# Mutational analysis of a minibinder against an Alteromonas DUF4411 family protein

The target is a DUF4411 family protein from Alteromonas.

Target sequence: MDANTFIEAKELYYPFDIVPEYWDWLVYQGSLQNLKVPVEIYTEINGANQDKKYHDELAKWARTVDVKSNLVLDEELDYGLVNTVITQGYVASPTEADLLKMGRDPFLIAYALTDPQNITVVTTEASKPTKKGANRHVPDVCKHFGVQCCNTFSLVRSLGFSTNWKKSV

Starting binder sequence: QKSQLVDLMIYRLKRRAKKGKITEESIKKNMEVAEKMMFQVKKNSKNGKDDKLVKRFKKLIFIFKKYLKKLKQ

All structures and outcomes described here are computed predictions rather than measurements.

(1) Introducing M9F into the binder is predicted to leave its affinity about the same. In helix 1, both methionine and phenylalanine lie against target Tyr79, Val82 and Phe107 and keep a backbone hydrogen bond to Tyr79. This hydrophobic patch appears to accept either large nonpolar side chain. The starting design remains the template, the best design so far, on which the next variant is built.

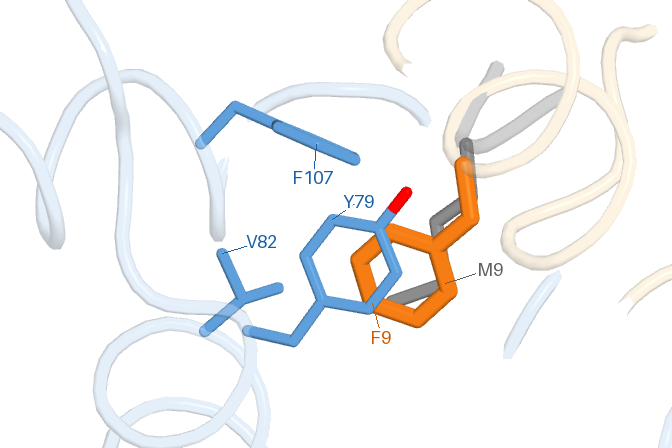
M9F beside target Tyr79, Val82 and Phe107, with the old side chain in gray, the new one in orange and target residues in blue. In every panel, a dashed line is a polar contact in that particular model; some don't hold up in repeat predictions, and the text doesn't count them.

(2) If we introduce K29R, the prediction is steady binding. Lys29 in helix 2 forms a salt bridge with target Asp78, whereas arginine pairs with target Glu76. Trading one acidic partner for another seems an even exchange, and the template keeps its lysine.

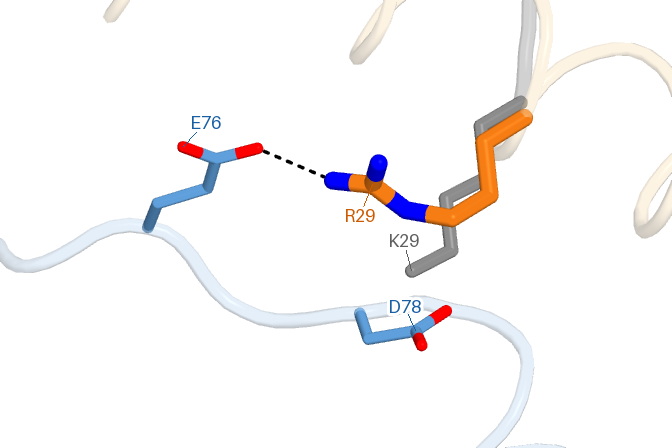
K29R with target Glu76 and Asp78.

(3) The F64A variant is predicted to bind far less tightly than the template. Phe64 in helix 3 rests against target Tyr79, while alanine makes no lasting contact. Binder Met9 also loses target Phe107, suggesting that the aromatic ring supports the surrounding hydrophobic packing. Phe64 is retained.

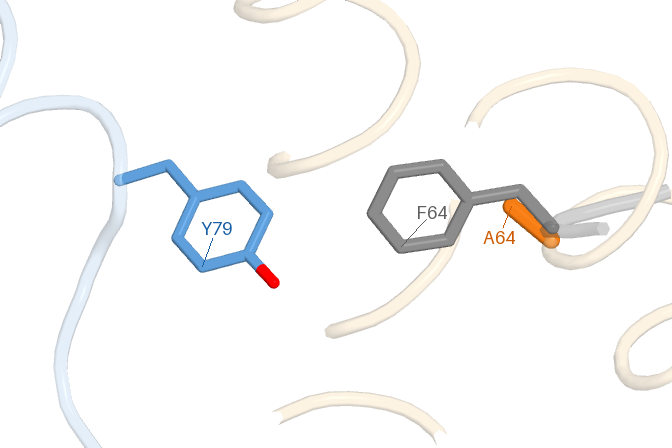
F64A with target Tyr79.

(4) For the L13Y variant, we would expect weaker binding than the template's. Leu13 in helix 1 only grazes target Tyr79, and tyrosine packs against it more fully. Elsewhere, however, contacts shift: binder Ser3 loses its hydrogen bond to target Arg104, and binder Gln4 leaves target Leu100. The larger ring may disturb the seating of the helix, and it is not adopted.

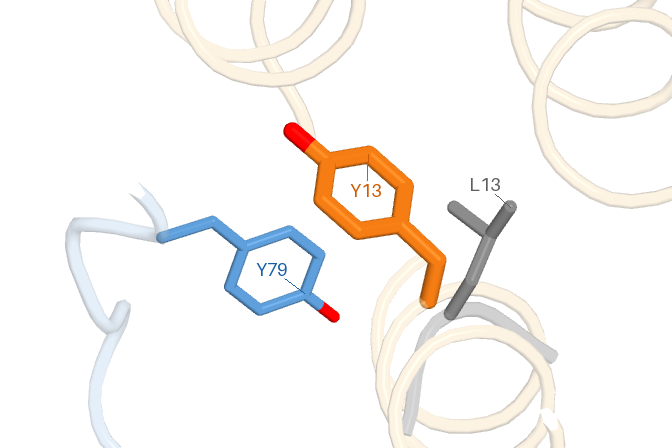
L13Y with target Tyr79.

(5) Introducing Q4E/L13S/D50N lowers the predicted affinity. Binder Ser13 gains a hydrogen bond to target Tyr79, but positions 4 in helix 1 and 50 in helix 3 both give up hydrogen bonds to target Glu96 and keep only marginal contacts. The cost cannot be divided among the mutations from this variant alone, and the template stands.

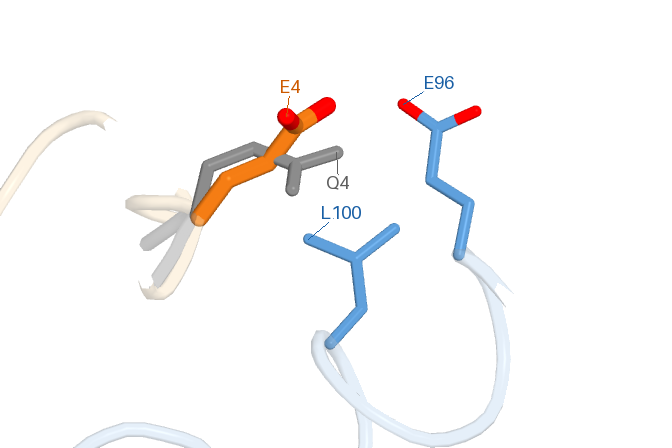
Q4E with target Glu96 and Leu100.

(6) If we introduce L53N, we see looser binding in the prediction. Asparagine in helix 3 still meets target Glu96 and Leu99, but binder Leu5 loses its contact with that leucine, and binder Asn44 and Asp50 lose hydrogen bonds to the target. A polar amide is probably a poor substitute for leucine beside this nonpolar surface. Leu53 stays.

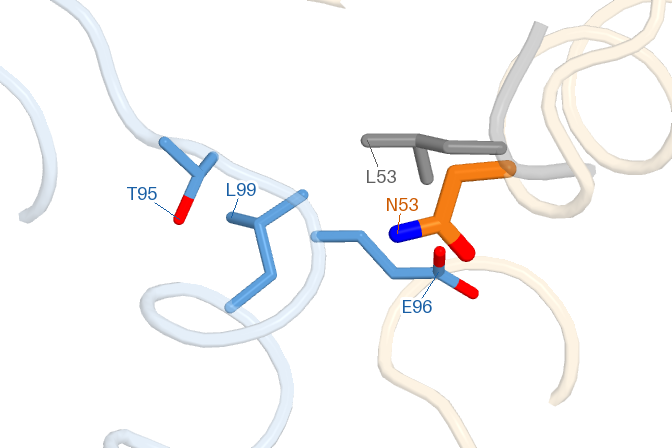
L53N with target Thr95, Glu96 and Leu99.

(7) The K2T/S3D/R15A variant is expected to bind about as well as the template. In the binder's N-terminal loop, Thr2 gains a backbone hydrogen bond to target Arg104, and Asp3 replaces serine's hydrogen bond to that arginine with a salt bridge, although it also approaches the like charge of target Glu44. In helix 1, Ala15 gives up arginine's contacts with target Val39 and Asp74. These changes may cancel or may each matter little, and none is carried forward.

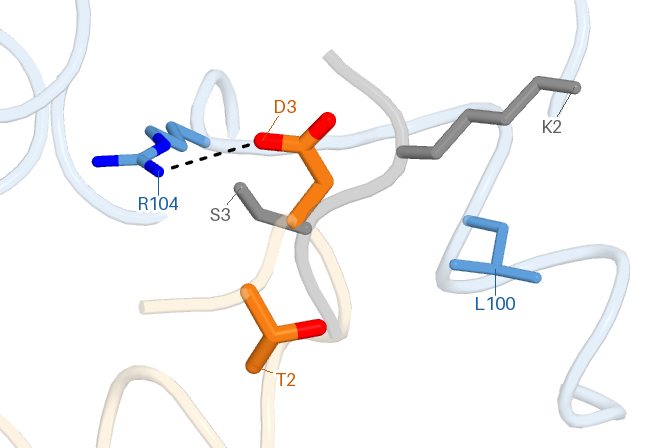
S3D and K2T with target Leu100 and Arg104.

(8) For the F39E/D50N/K52S variant, we would expect binding on par with the template's. Position 39 in helix 2 has no stable target contact before or after, and position 52 in helix 3 only brushes target Glu96. Asn50 removes a negative charge near that glutamate but loses the hydrogen bond to its backbone, plausibly a balanced trade. The template is unchanged.

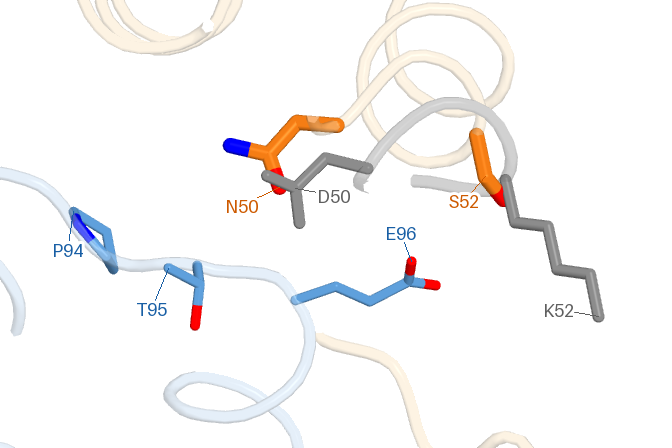
D50N and K52S with target Pro94, Thr95 and Glu96.

(9) Introducing Q4E/K52S/F57Y greatly raises the predicted affinity. Binder Gln4 contacts target Glu96 and Leu100, whereas Glu4 forms a salt bridge with target Arg104. Binder Ser3 in turn leaves that arginine to hydrogen-bond with target Glu96 and rest against Leu99. Neither Ser52 nor Tyr57 in helix 3 holds a target contact. The new charge pair is an attractive explanation, but Q4E does not produce it in variant 5, so the credit belongs to the combination. This variant becomes the template.

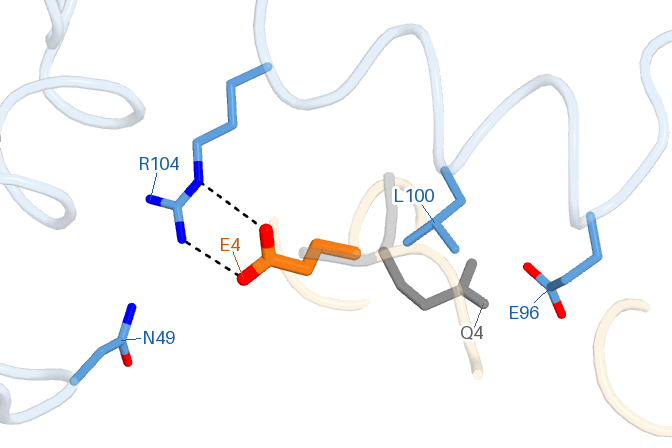
Q4E with target Asn49, Glu96, Leu100 and Arg104.

(10) If we introduce E4R, the prediction is much looser binding. The mutation reverses the charge of the residue paired with target Arg104, so repulsion is a likely cause. The variant cannot be placed reliably on the target, however, and its contacts are unknown. Glu4 is retained.

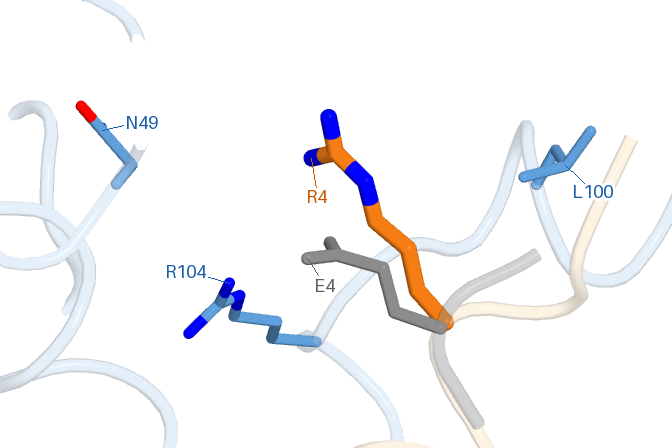
E4R with target Asn49, Leu100 and Arg104.

(11) The S3R/K29I/L53K variant is predicted to bind far less tightly than the template. In the template, Ser3 hydrogen-bonds to target Glu96, Lys29 pairs with target Asp78, and Leu53 lies against target Leu99. No dependable binding mode emerges for the variant. Long cationic side chains may fit poorly near target Leu99 and Arg104, and isoleucine cannot form a salt bridge, but these effects cannot be separated. The template stands.

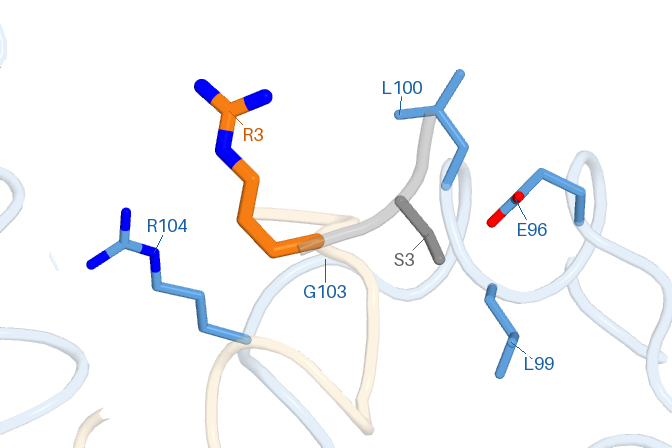
S3R, with the variant laid onto the template's pose, near target Glu96, Leu99, Leu100 and Arg104.

(12) For the R15S variant, we would expect stronger binding than the template's. Arg15 in helix 1 touches target Val39 and forms a salt bridge with Asp74, and serine keeps neither interaction. Binder Arg12 gains packing against target Glu40, as does binder Asn44 against target Ser93, while Ser3 and Tyr11 of the binder lose contacts. A smaller, neutral neighbour may let Arg12 settle better, though the contacts do not clearly explain the gain. R15S joins the template.

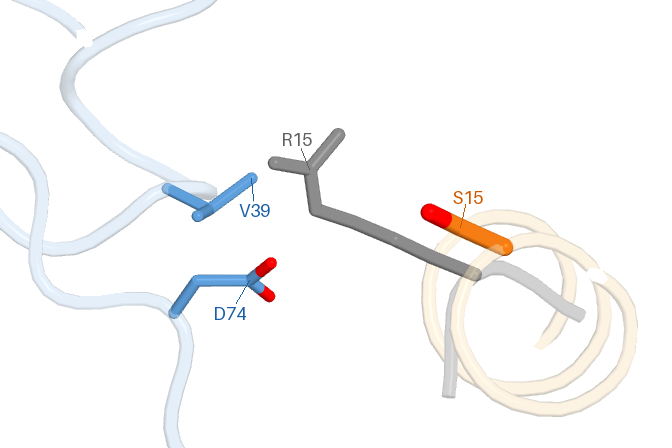
R15S with target Val39 and Asp74.

(13) Introducing E4I/K29R/N30W sharply lowers the predicted affinity. The modelled complex is too uncertain to reveal new contacts. Isoleucine cannot keep Glu4's salt bridge to target Arg104, and tryptophan is probably too bulky to mimic Asn30 in helix 2, which hydrogen-bonds to the backbone of target Leu77 and Tyr79. Because K29R alone is neutral on the starting design, suspicion falls on the other two mutations. None is kept.

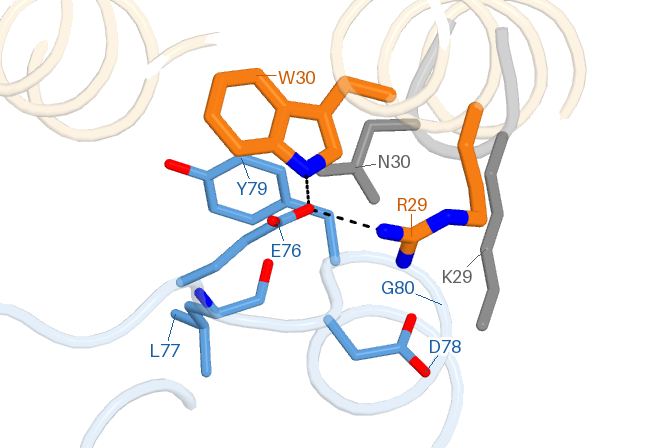
N30W and K29R along target Glu76 to Gly80.

(14) If we introduce R12M/V33H/R56G, we see much looser binding in the prediction. Arg12 in helix 1 forms salt bridges with target Glu40 and Asp74 and a hydrogen bond to the Glu75 backbone, while methionine keeps only the packing against target Val39. Gly56 in helix 3 forfeits a salt bridge with target Glu96. His33 in helix 2 preserves valine's contacts and adds a backbone hydrogen bond to target Asn83. The lost charge pairs probably outweigh any gain, and glycine may also destabilize its helix. The template is unchanged.

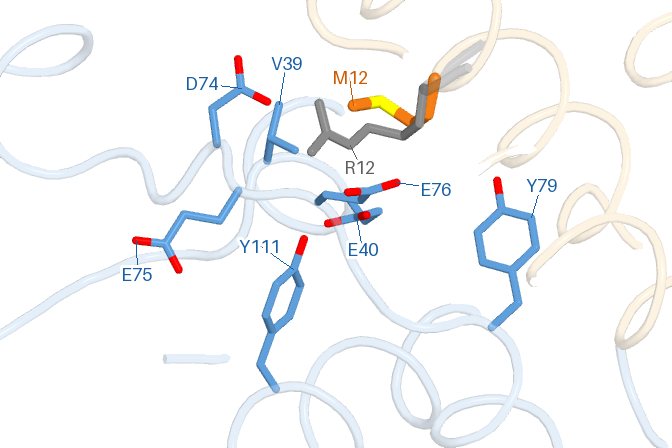
R12M amid target residues including Val39, Glu40, Asp74 and Glu75.

(15) The L13S variant is expected to bind less tightly than the template. Leu13 now has no persistent target contact, and serine only skims target Tyr79, yet binder Leu5 loses target Leu99 and gains Pro106. Since both a larger and a smaller replacement are unfavourable, leucine may help position helix 1 through packing within the binder. Leu13 stays.

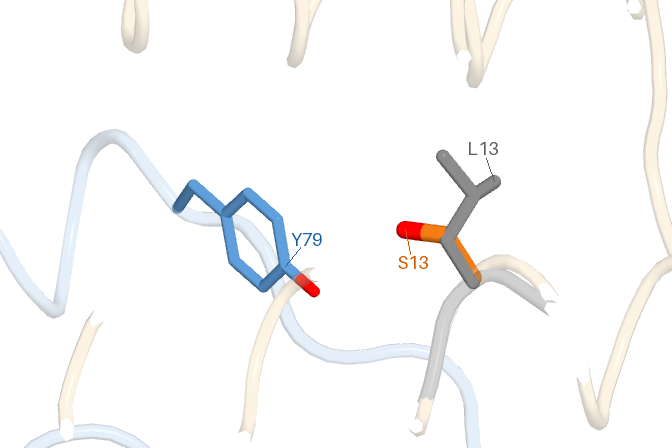
L13S with target Tyr79.

(16) For the K29Q/V33A/D50N variant, we would expect stronger binding than the template's. In helix 2, Gln29 replaces the salt bridge to target Asp78 with a hydrogen bond, and Ala33 keeps target Tyr79 while releasing Gly80. Binder Asn50, where the template's aspartate has no lasting contact, hydrogen-bonds to the backbone of target Pro94 and Glu96 and rests on Thr95. Binder Met37 also gains target Tyr79 and Val82, and binder Val41 reaches target Pro94. A smaller residue at 33 may let helix 2 sit closer, and a neutral amide may suit the vicinity of Glu96. No mutation is isolated, however, and variants 5 and 8 contain D50N without improving. All three are carried forward.

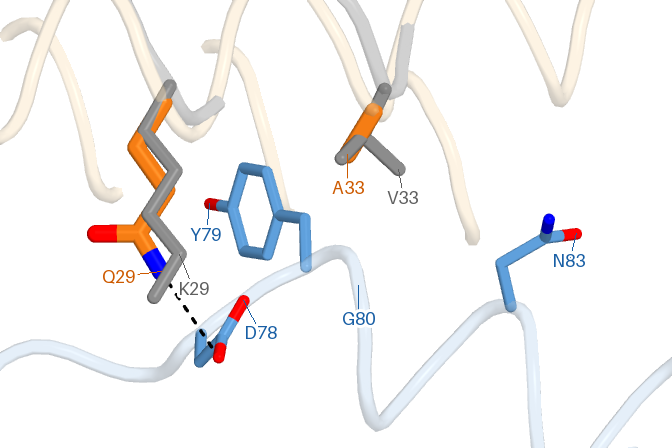
V33A and K29Q with target Asp78, Tyr79, Gly80 and Asn83.

The best design overall is variant 16, which carries Q4E/R15S/K29Q/V33A/D50N/K52S/F57Y relative to the start. Its interface is modelled with confidence, and its predicted binding is far stronger than the starting design's.

Final binder sequence: QKSELVDLMIYRLKSRAKKGKITEESIKQNMEAAEKMMFQVKKNSKNGKNDSLVKRYKKLIFIFKKYLKKLKQ

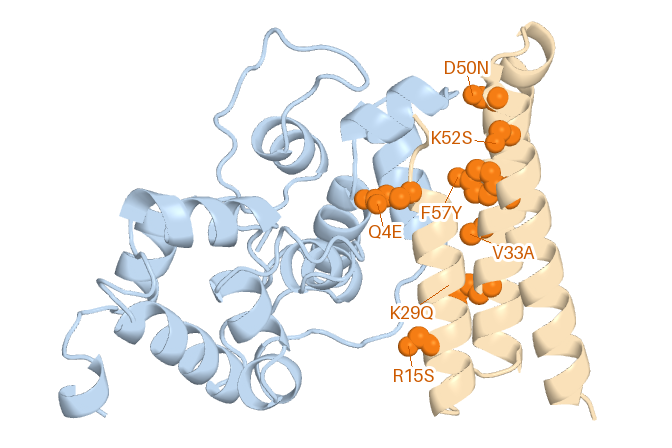
The final complex, with the target in pale blue, the binder in pale orange and side chains that differ from the start as orange spheres.

Against this target, the predictions favour a hydrophobic centre flanked by matched charges and hydrogen bonds. Binder Leu5, Leu8, Met9, Met37, Leu53 and Phe64 cover target Tyr79, Val82, Leu99 and Phe107. Position 9 accepts methionine or phenylalanine, while positions 53 and 64 do best with their large nonpolar residues, and position 13 with leucine despite its scant target contact. Around this centre, the favoured designs place an acid at binder position 4 opposite target Arg104, arginine at 12 opposite Glu40 and Asp74, and arginine at 56 opposite Glu96. Asparagines at binder positions 30 and 50 engage the backbone of target loops, although much of the evidence for these polar positions comes from combined mutations.

Not every salt bridge appears necessary: serine is preferred to arginine at binder position 15, and glutamine serves at 29 alongside Ala33 and Asn50. The predictions argue against a positive charge at binder position 4, a polar residue at 53, alanine at 64, and tyrosine or serine at 13. They also disfavour the combinations that remove Arg12 and Arg56 or put a bulky ring in place of Asn30.